Biochemist: The target is the molecular chaperone TorD from Eggerthella sinensis: MEQHEREEVTAVNAARKGFYEFLASVYKLELTDEQIATVATQALPLDDEYVGGGYAQVKEYLRHRDSGTRQELAVDYARVFLCAGMYEQMTAPPYESVYTSEEHLLMQDARDAVLAFYRGEELDLPADNTTPEDHLSFEFQFMAKLVERAQAALEAGDETRYEELCAKQRAFYDEHLAPWVPHLCADVRAYARTGFYRGIADVTEGFLKLEGEILALCARAA

The starting binder is a nanobody, numbered sequentially along its chain: DVQLVESGGGLVQAGGSLRLSCAASGFLFRLYRMYWGRQAPGKGREWVSDISLSGSRTYYASSVKGRFTISRDNAKNTLYLQMNNLKPEDTALYYCVKGPLILGSSPEVWGQGTQVTVSS

Here is the predicted structure of the unmutated complex.
Amino acid sequence: MEQHEREEVTAVNAARKGFYEFLASVYKLELTDEQIATVATQALPLDDEYVGGGYAQVKEYLRHRDSGTRQELAVDYARVFLCAGMYEQMTAPPYESVYTSEEHLLMQDARDAVLAFYRGEELDLPADNTTPEDHLSFEFQFMAKLVERAQAALEAGDETRYEELCAKQRAFYDEHLAPWVPHLCADVRAYARTGFYRGIADVTEGFLKLEGEILALCARAA
Amino acid sequence: DVQLVESGGGLVQAGGSLRLSCAASGFLFRLYRMYWGRQAPGKGREWVSDISLSGSRTYYASSVKGRFTISRDNAKNTLYLQMNNLKPEDTALYYCVKGPLILGSSPEVWGQGTQVTVSS
């Protein structure tokens, strides 16, 4: 692999890692004032085919932000993702097992399967963690870590490890993201009341479409 | 040293077909969206079609939709445009275009083009 090709892969991996980390943070907890200000002011790829439309919607919402915006977003987050109030059927709980179990319940086979992936890379959640391991934020953080490790293998010239990590990214995407996250995004668009979370759903789904194309270039895991 | 070498143009009667090719080198082809653009005599450059990294998603200008098919072969670093039911209005210099790096903002690169002339 020539040096300029390595630089191209490096730039893509840096962007992918950043997207997974950003989306993980948005789904993990309600936004802080600092996070809102960061999203409102940072340069975003508004012209990108996959994520640009979703980001444009997020930016449009934030152009009208004021002292009440943090609270408005926190209420929307709680209602849609935490299932607060009487709208339990009109929510989008961000857990894989909710969308893949026959009973739509937490702590099902999906949780155990993602744990096996995490442990296969010697990654453990904090001992005081109370959030189910198949929460979307953890799954996105895991992808970000796989991308980071693949980049480190690339820099070390370890082609075997790089290909192994690419195949693992594809396997995790195919088994633990693609089957359910588009359904989550559809529910967020239907039930969120802010243009922020509707735009985030569009960014999430668009980014995963792009990831599907990138990862289709990887070998399948054995 | 990005290189985009278009071929397959020529003179064809209205209703005919041509297949354009673009041989790409000097960059990691599979990481880029690819485009066909064209420039008719006396007019500005016009977007014709683009294709995603894997080729799974394709997009067309309304003037060519249903008649043109874009495709790519990532193993051969080649972009294609199959043009069917050609019209005199399709007469133009056709360009292979390397899009920006995905999730990035790198500049587009245009080839030198291949001439397509459709006689009435």
């Amino acid at each position: 692999m020539e040096q300029h090709e390595r630089e191209e892969v490096t730039a893509v991996n840096a962007a992918r890692k950043g997207f997974y980390e950003f989306l993980a943070s948005v789904y993990k907890l309600e936004l802080t004032d600092e996070q809102i200000a960061t999203v409102a002011t940072q340069a975003l790829p508004l012209d990108d085919e996959y994520v640009g439309g979703g980001y444009a919607q997020v930016k449009e919402y934030l152009r009208h932000r004021d002292s009440g915006t943090r609270q408005e977003l926190a209420v929307d987050y709680a209602r849609v993702f935490l299932c607060a109030g009487m709208y339990e059927q009109m929510t989008a709980p961000p857990y894989e097992s909710v969308y893949t179990s026959e009973e739509h319940l937490l702590m099902q086979d999906a949780r155990d399967a993602v744990l096996a992936f995490y442990r296969g890379e010697e990654l453990d959640l904090p001992a005081d963690n109370t959030t189910p391991e198949d929460h979307l934020s953890f799954e996105f953080q895991f992808m970000a870590k796989l991308v980071e490790r693949a980049q480190a293998a690339l820099e070390a010239g370890d082609e075997t490890r790089y290909e192994e990590l690419c195949a693992k990214q594809r396997a995790f995407y195919d088994e633990h993201l693609a089957p359910w996250v588009p359904h989550l995004c559809a529910d967020v668009r239907a039930y969120a009341r802010t243009g922020f979370y509707r735009g985030i759903a569009d960014v999430t789904e668009g980014f995963l479409k792009l990831e599907g194309e990138i990862l289709a270039l990887c070998a399948r895991a054995a | 040293d990005v290189q985009l070498v278009e071929s397959g143009g020529g003179l064809v009667q209205a209703g005919g077909s041509l297949r354009l090719s673009c041989a790409a080198s000097g960059f990691l082809f599979r990481l880029y969206r690819m485009y066909w653009g064209r420039q008719a005599p006396g007019k500005g450059r016009e977007w014709v079609s683009d294709i995603s990294l894997s080729g799974s998603r394709t997009y067309y200008a309304s003037s060519v939709k249903g008649r043109f098919t874009i495709s790519r072969d990532n193993a051969k670093n080649t972009l294609y445009l199959q043009m069917n039911n050609l019209k005199p209005e399709d007469t133009a210099l056709y360009y292979c275009v390397k899009g920006p790096l995905i999730l990035g903002s790198s500049p587009e690169v245009w080839g030198q083009g291949t001439q397509v002339t459709v006689s009435s």

Structural biologist: All the structures and binding effects we discuss are computed predictions, not measurements.

Biochemist: What happens in the first round, with L53->S in the binder's CDR2 and L101->S, G104->F and P107->S in CDR3?

Structural biologist: Computed binding goes down sharply. L53 had a backbone hydrogen bond to target E213, and L101 rested against target V12, while G104 and P107 had no lasting contacts. The variant cannot be placed reliably. Losing hydrophobic surface may matter, but the four swaps cannot be separated.

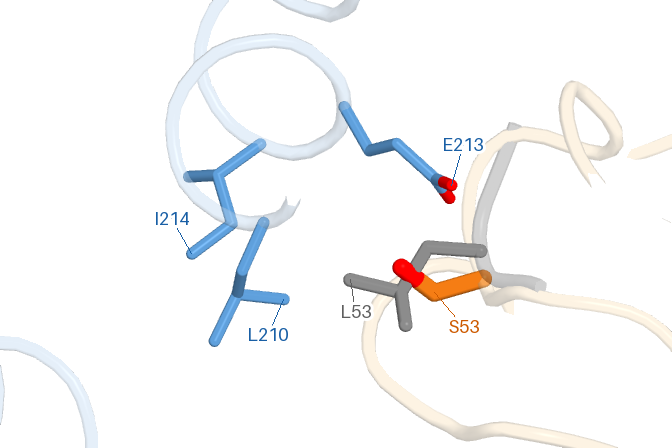
L53->S overlaid on the earlier pose, with the old side chain gray, the new one orange and target L210, E213 and I214 blue. Here and below, any dashes link polar atoms that lie close in one sampled model; the description keeps to bonds found in a majority of the models.

Biochemist: What about F27->N and R33->Y in CDR1?

Structural biologist: The pair is predicted to destabilize the complex severely. F27 only grazed target H4 and E8, whereas R33 formed a salt bridge with target E49. Tyrosine gives up that charge pairing, and losing phenylalanine might reshape the loop, but there is no dependable pose to distinguish these explanations.

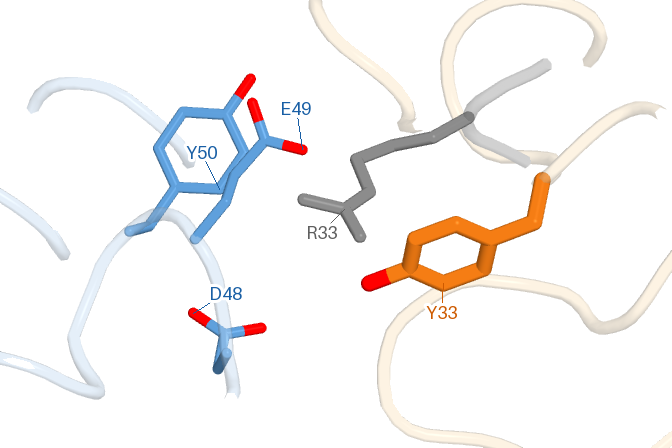
R33->Y beside target D48, E49 and Y50.

Biochemist: And three neighbors in CDR2, S52->N, L53->S and S54->D?

Structural biologist: The modelled interaction gets much weaker. All three original residues hydrogen-bonded to target E213, two through backbone bonds. The new contacts are uncertain, though an aspartate beside that glutamate would plausibly repel it.

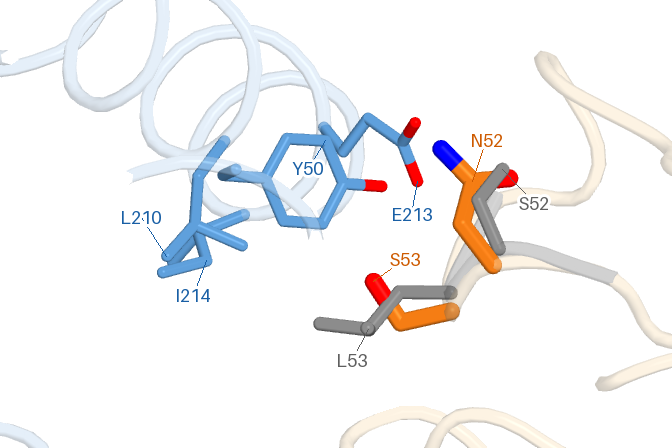
S52->N and L53->S overlaid on the earlier pose, near target Y50, L210, E213 and I214.

Biochemist: Suppose Y32->L in CDR1 joins S52->N, L53->S and S54->D?

Structural biologist: Computed binding again falls far below that of the current lead, still the starting design. Y32 lay against target E8 and hydrogen-bonded to it, a bond leucine's side chain cannot make. The residues holding target E213 change as before, and no convincing arrangement emerges.

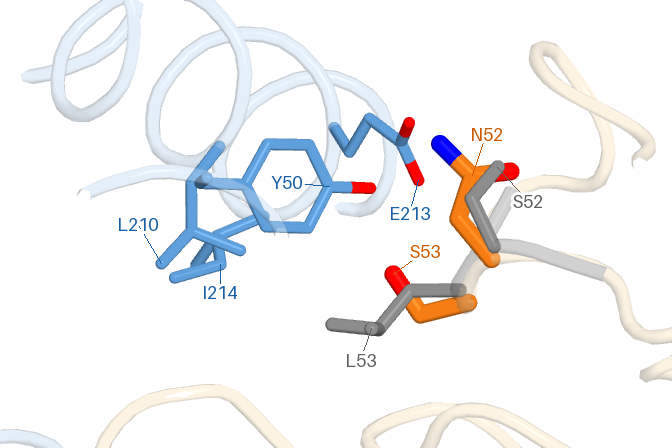
L53->S and S52->N overlaid on the earlier pose, near target Y50, L210, E213 and I214.

Biochemist: How do F27->Q, L53->Y, R57->N and L101->Y fare, across all three loops?

Structural biologist: They are predicted to diminish binding greatly. R57 touched target K209 despite their shared positive charge, so a neutral residue might have offered relief. Tyrosine could be too bulky where L101 met target V12, but without a settled pose that remains a guess.

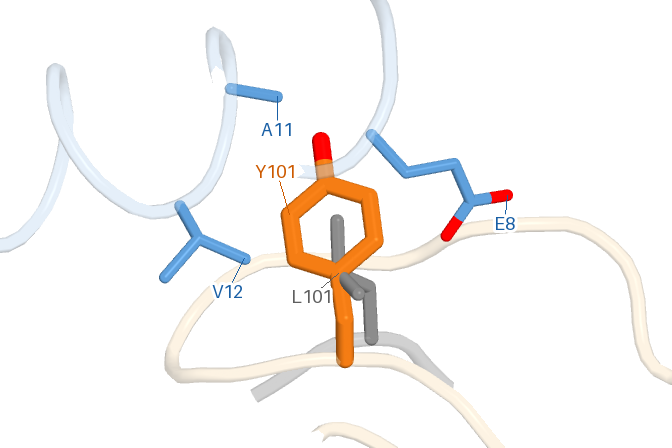
L101->Y beside target E8, A11 and V12.

Biochemist: What do R33->H in CDR1 and D50->S in CDR2 do?

Structural biologist: Computed binding is about unchanged, and the current lead stays. H33 replaces the salt bridge to target E49 with a hydrogen bond and also touches target Y50. S50 makes no stable contact but removes a negative charge near E49. Lost attraction and relieved repulsion may cancel.

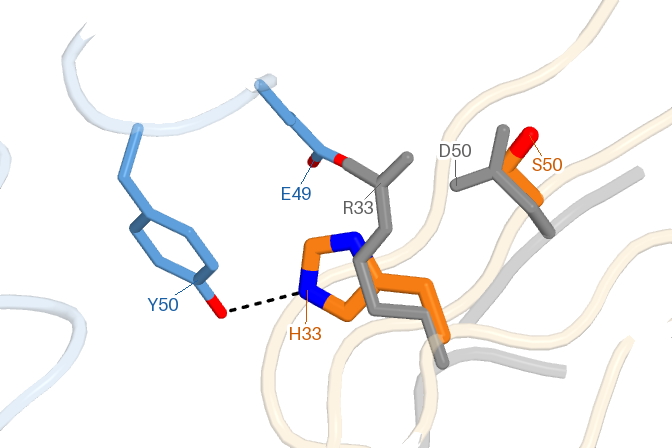
R33->H and D50->S beside target E49 and Y50.

Biochemist: Next, F27->N, L31->Y and R57->E?

Structural biologist: The modelled interaction gets far weaker. Glutamate could in principle pair with target K209, but the binder has no well-defined placement. L31, in CDR1, fitted against target E8 and V9, where a ring might crowd. The change at binder position 27 could also contribute.

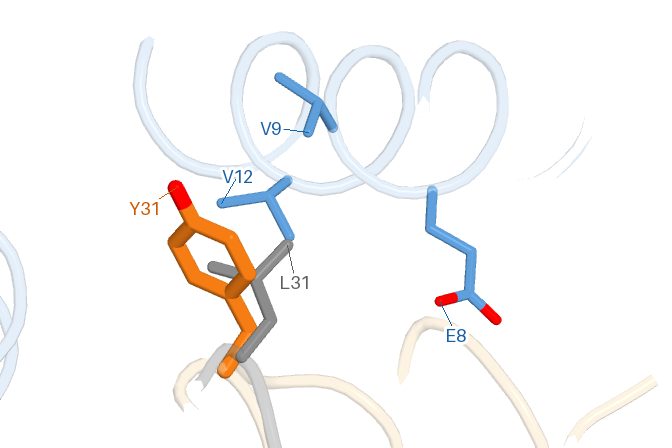
L31->Y beside target E8, V9 and V12.

Biochemist: What follows from L53->G, S54->D and L101->G?

Structural biologist: Computed binding goes down steeply, leaving no trustworthy pose. Glycine removes the side chain that covered target V12 from position 101, and aspartate again lands where the binder met target E213. Two new glycines may also loosen the loops.

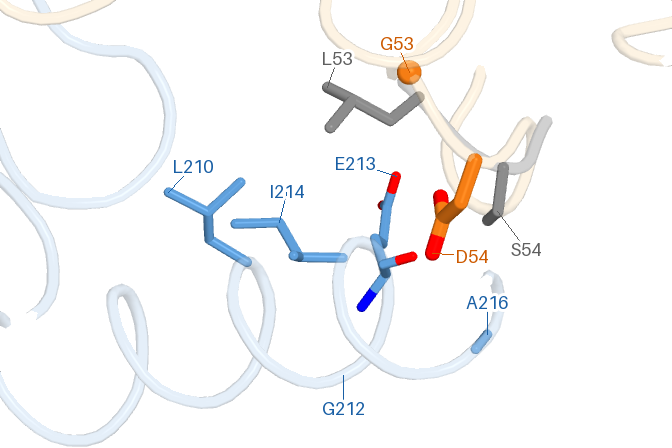
S54->D and L53->G overlaid on the earlier pose, near target L210, E213, I214 and A216.

Biochemist: And G26->H, L28->Y and R30->I in CDR1, with L103->I in CDR3?

Structural biologist: That set is predicted to destabilize the complex greatly. G26 and L28 made backbone hydrogen bonds to target H4 and E8, and R30 leaned on target L217. L103 nestled among target A15, R16, F19 and L210. Isoleucine branches nearer the backbone and might fit there poorly, though the new geometry is unresolved.

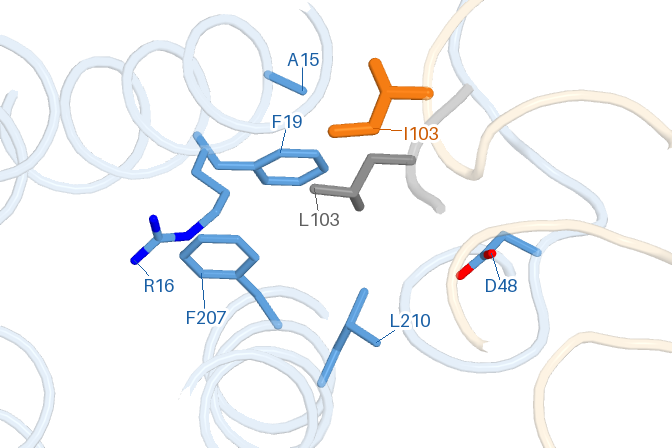
L103->I among target A15, R16, F19, F207 and L210.

Biochemist: How about S54->T in CDR2 with I102->T in CDR3?

Structural biologist: This pair is predicted to boost binding and becomes the current lead. T54 keeps the backbone bond to target E213 and adds another hydrogen bond and packing there. T102 still touches target L210 and I214 but loses V12, while binder L101 gains contact with target E8. Threonine's hydroxyl and methyl may suit position 54, although neither swap is tested alone.

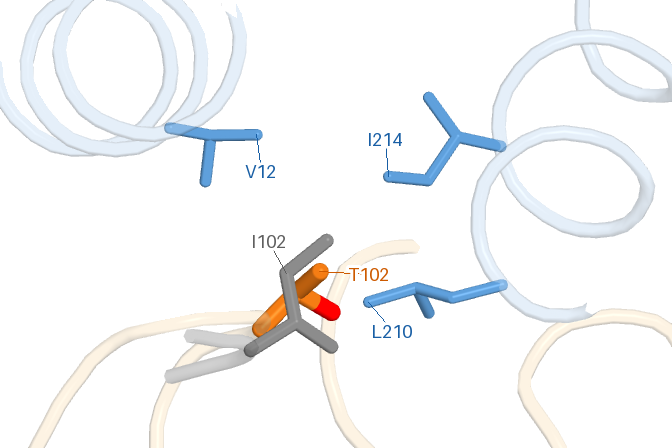
I102->T beside target V12, L210 and I214.

Biochemist: From there, what about Y32->F, R33->Y, L53->Y and T102->P?

Structural biologist: Computed binding goes up, and all four carry forward. F32 and Y33 stay against target E8 and E49, giving up a hydrogen bond and a salt bridge respectively. Y53 keeps the backbone bond to target E213 and spreads over Y50, L210 and I214. P102 touches target V12 as well as L210 and I214. Binder L103 loses target R16 but gains V51 and a backbone bond to D48.

Better hydrophobic coverage, perhaps with a stiffer CDR3, may outweigh the polar losses. R33->Y and L53->Y both appeared in losing combinations, so those losses did not rule them out.

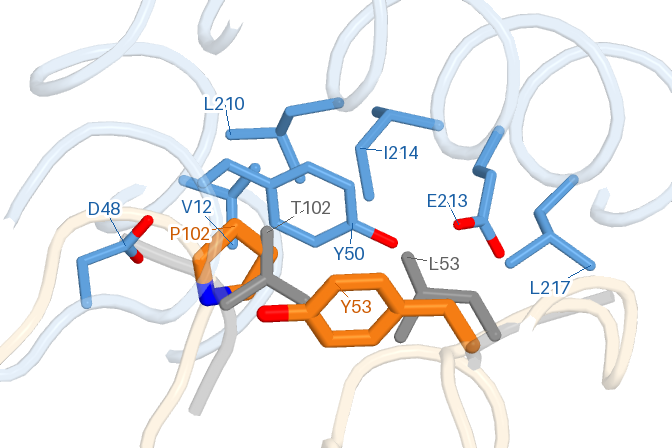
L53->Y and T102->P near target V12, Y50, L210, E213 and I214.

Biochemist: What comes of G26->T, Y53->K and L103->F?

Structural biologist: The modelled interaction weakens drastically, with no clear docking position. L103 was surrounded by target A15, F19, V51, F207 and L210, a pocket phenylalanine may overfill. Lysine puts a charge where Y53 covered hydrophobic surface, and threonine might disturb G26's backbone bond to target H4.

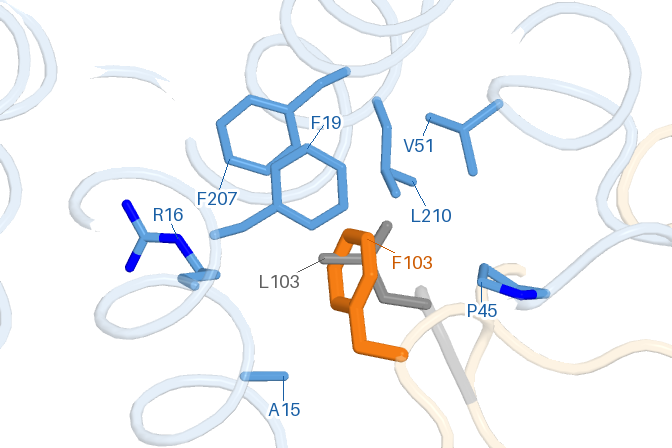
L103->F among target A15, F19, V51, F207 and L210.

Biochemist: And F27->Y, R30->V and R57->S?

Structural biologist: They are predicted to diminish binding sharply. Position 27 still only brushes the target, and V30 preserves contact with target L217. In the current lead, R57 lies against target Y50 and K209 and forms a salt bridge with E213, whereas serine scarcely reaches E213. That is the most visible loss and a plausible cause.

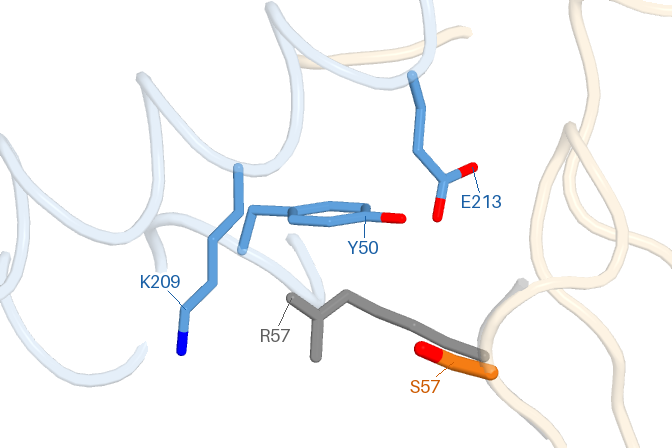
R57->S beside target Y50, K209 and E213.

Biochemist: What about S56->Y and Y59->R in CDR2, with P100->N in CDR3?

Structural biologist: Together they are predicted to stabilize the complex, giving a new current lead. Two glancing contacts become substantial: Y56 rests on target E213, and R59 forms a salt bridge with target E49. Binder R57 leaves the like-charged target K209 and hydrogen-bonds to E49's backbone, while L103 regains target R16. Better packing and charge matching may both help. Position 100 has no persistent contact either way, so its role is unexplained.

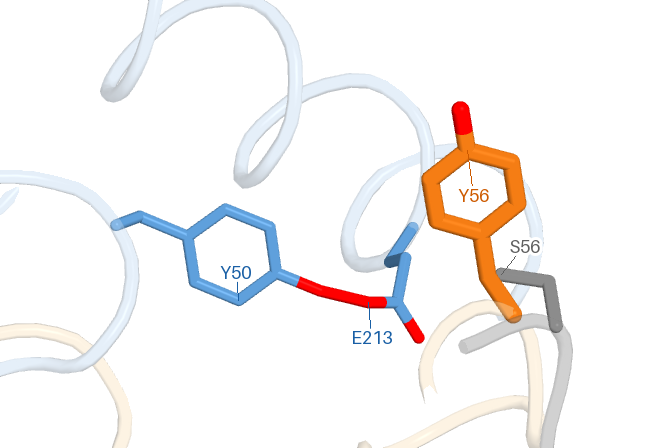
S56->Y beside target Y50 and E213.

Biochemist: How does the round with L31->G, T54->S and L101->G go?

Structural biologist: Computed binding drops a long way. L31 covered target E8 and V9, L101 covered E8 and V12, and T54 pressed against E213 and L217. Each swap strips away carbon, so lost packing is a reasonable inference, though the variant's placement is uncertain.

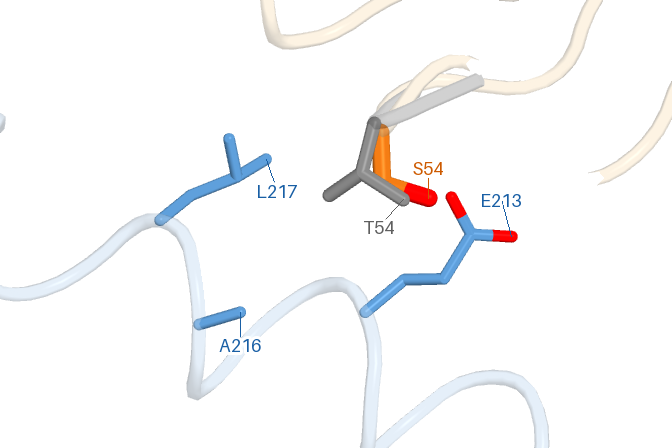
T54->S overlaid on the earlier pose, near target E213, A216 and L217.

Biochemist: What do Y33->K and S52->R bring?

Structural biologist: The modelled interaction gets weaker. Both new residues form salt bridges with target E49, and R52 hydrogen-bonds to target Y50. However, S52's hydrogen bond to target E213 disappears, as do the backbone bonds from Y53 and T54, and R30 loses target L217. Arginine's bulk may displace CDR2, at a cost that even a new salt bridge from R57 to target E213 does not repay.

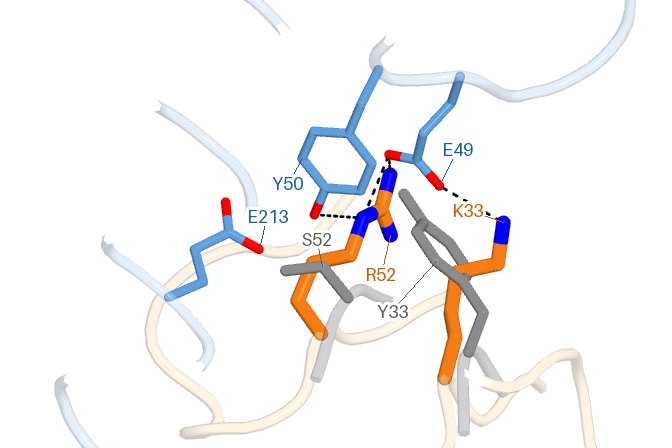
S52->R and Y33->K near target E49, Y50 and E213.

Biochemist: And Y53->D with R57->W?

Structural biologist: Those swaps are predicted to destabilize the complex severely. Aspartate puts a negative charge where Y53 met target L210 and E213. Tryptophan replaces the flexible arginine that bonded to target E49's backbone and lay along Y50. Repulsion and poor fit are both plausible, with no reliable pose to confirm either.

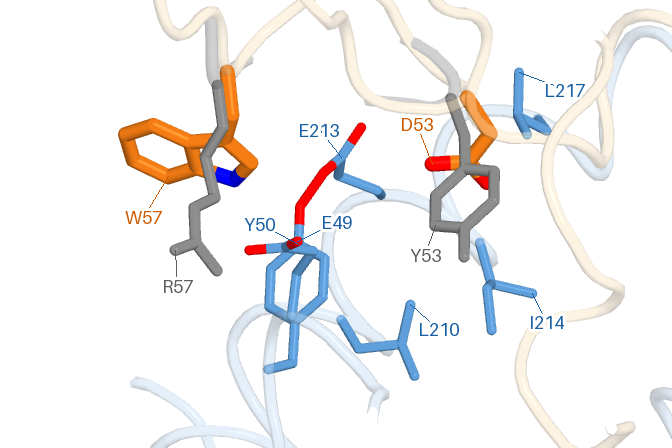
R57->W and Y53->D overlaid on the earlier pose, near target E49, Y50, L210 and E213.

Biochemist: Which design comes out best overall?

Structural biologist: The one carrying Y32->F, R33->Y, L53->Y, S54->T, S56->Y, Y59->R, P100->N and I102->P. Its modelled interaction is far stronger than the starting design's, and its interface is predicted with confidence.

Its sequence is: DVQLVESGGGLVQAGGSLRLSCAASGFLFRLFYMYWGRQAPGKGREWVSDISYTGYRTRYASSVKGRFTISRDNAKNTLYLQMNNLKPEDTALYYCVKGNLPLGSSPEVWGQGTQVTVSS

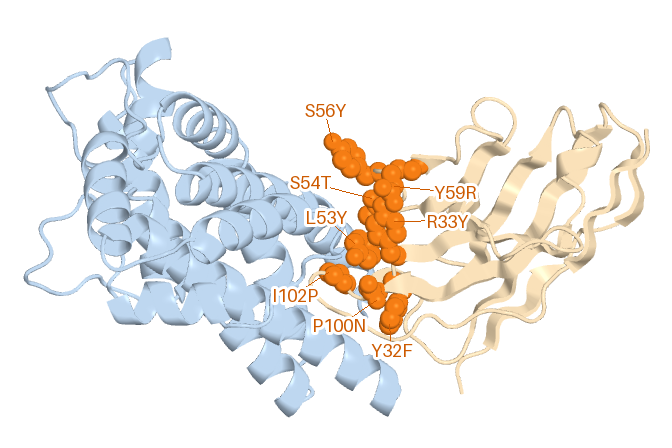
The whole final complex, with the target pale blue, the binder pale orange and side chains that differ from the start as orange spheres.

Biochemist: So what does this target want from a binder?

Structural biologist: The predictions favor hydrophobic coverage of its helices. Binder L31, F32 and L101 cover the patch formed by target E8, V9 and V12. P102 spans target V12, L210 and I214, and L103 fills the pocket around target F19 and F207. Binder G26 and L28 add backbone bonds to target H4 and E8.

Around target E213, they favor small hydrogen-bonding residues at binder positions 52 and 54, with tyrosines at 53 and 56. Near target E49, they favor long, positive arginines at 57 and 59, while position 33 need not be charged.

They disfavor acidic residues at binder positions 53 and 54, trimming the leucines at 31 and 101, reshaping L103, shortening R57, and adding salt bridges at the expense of the hydrogen bonds to target E213. Since every round combines swaps, these preferences for individual positions remain inferences.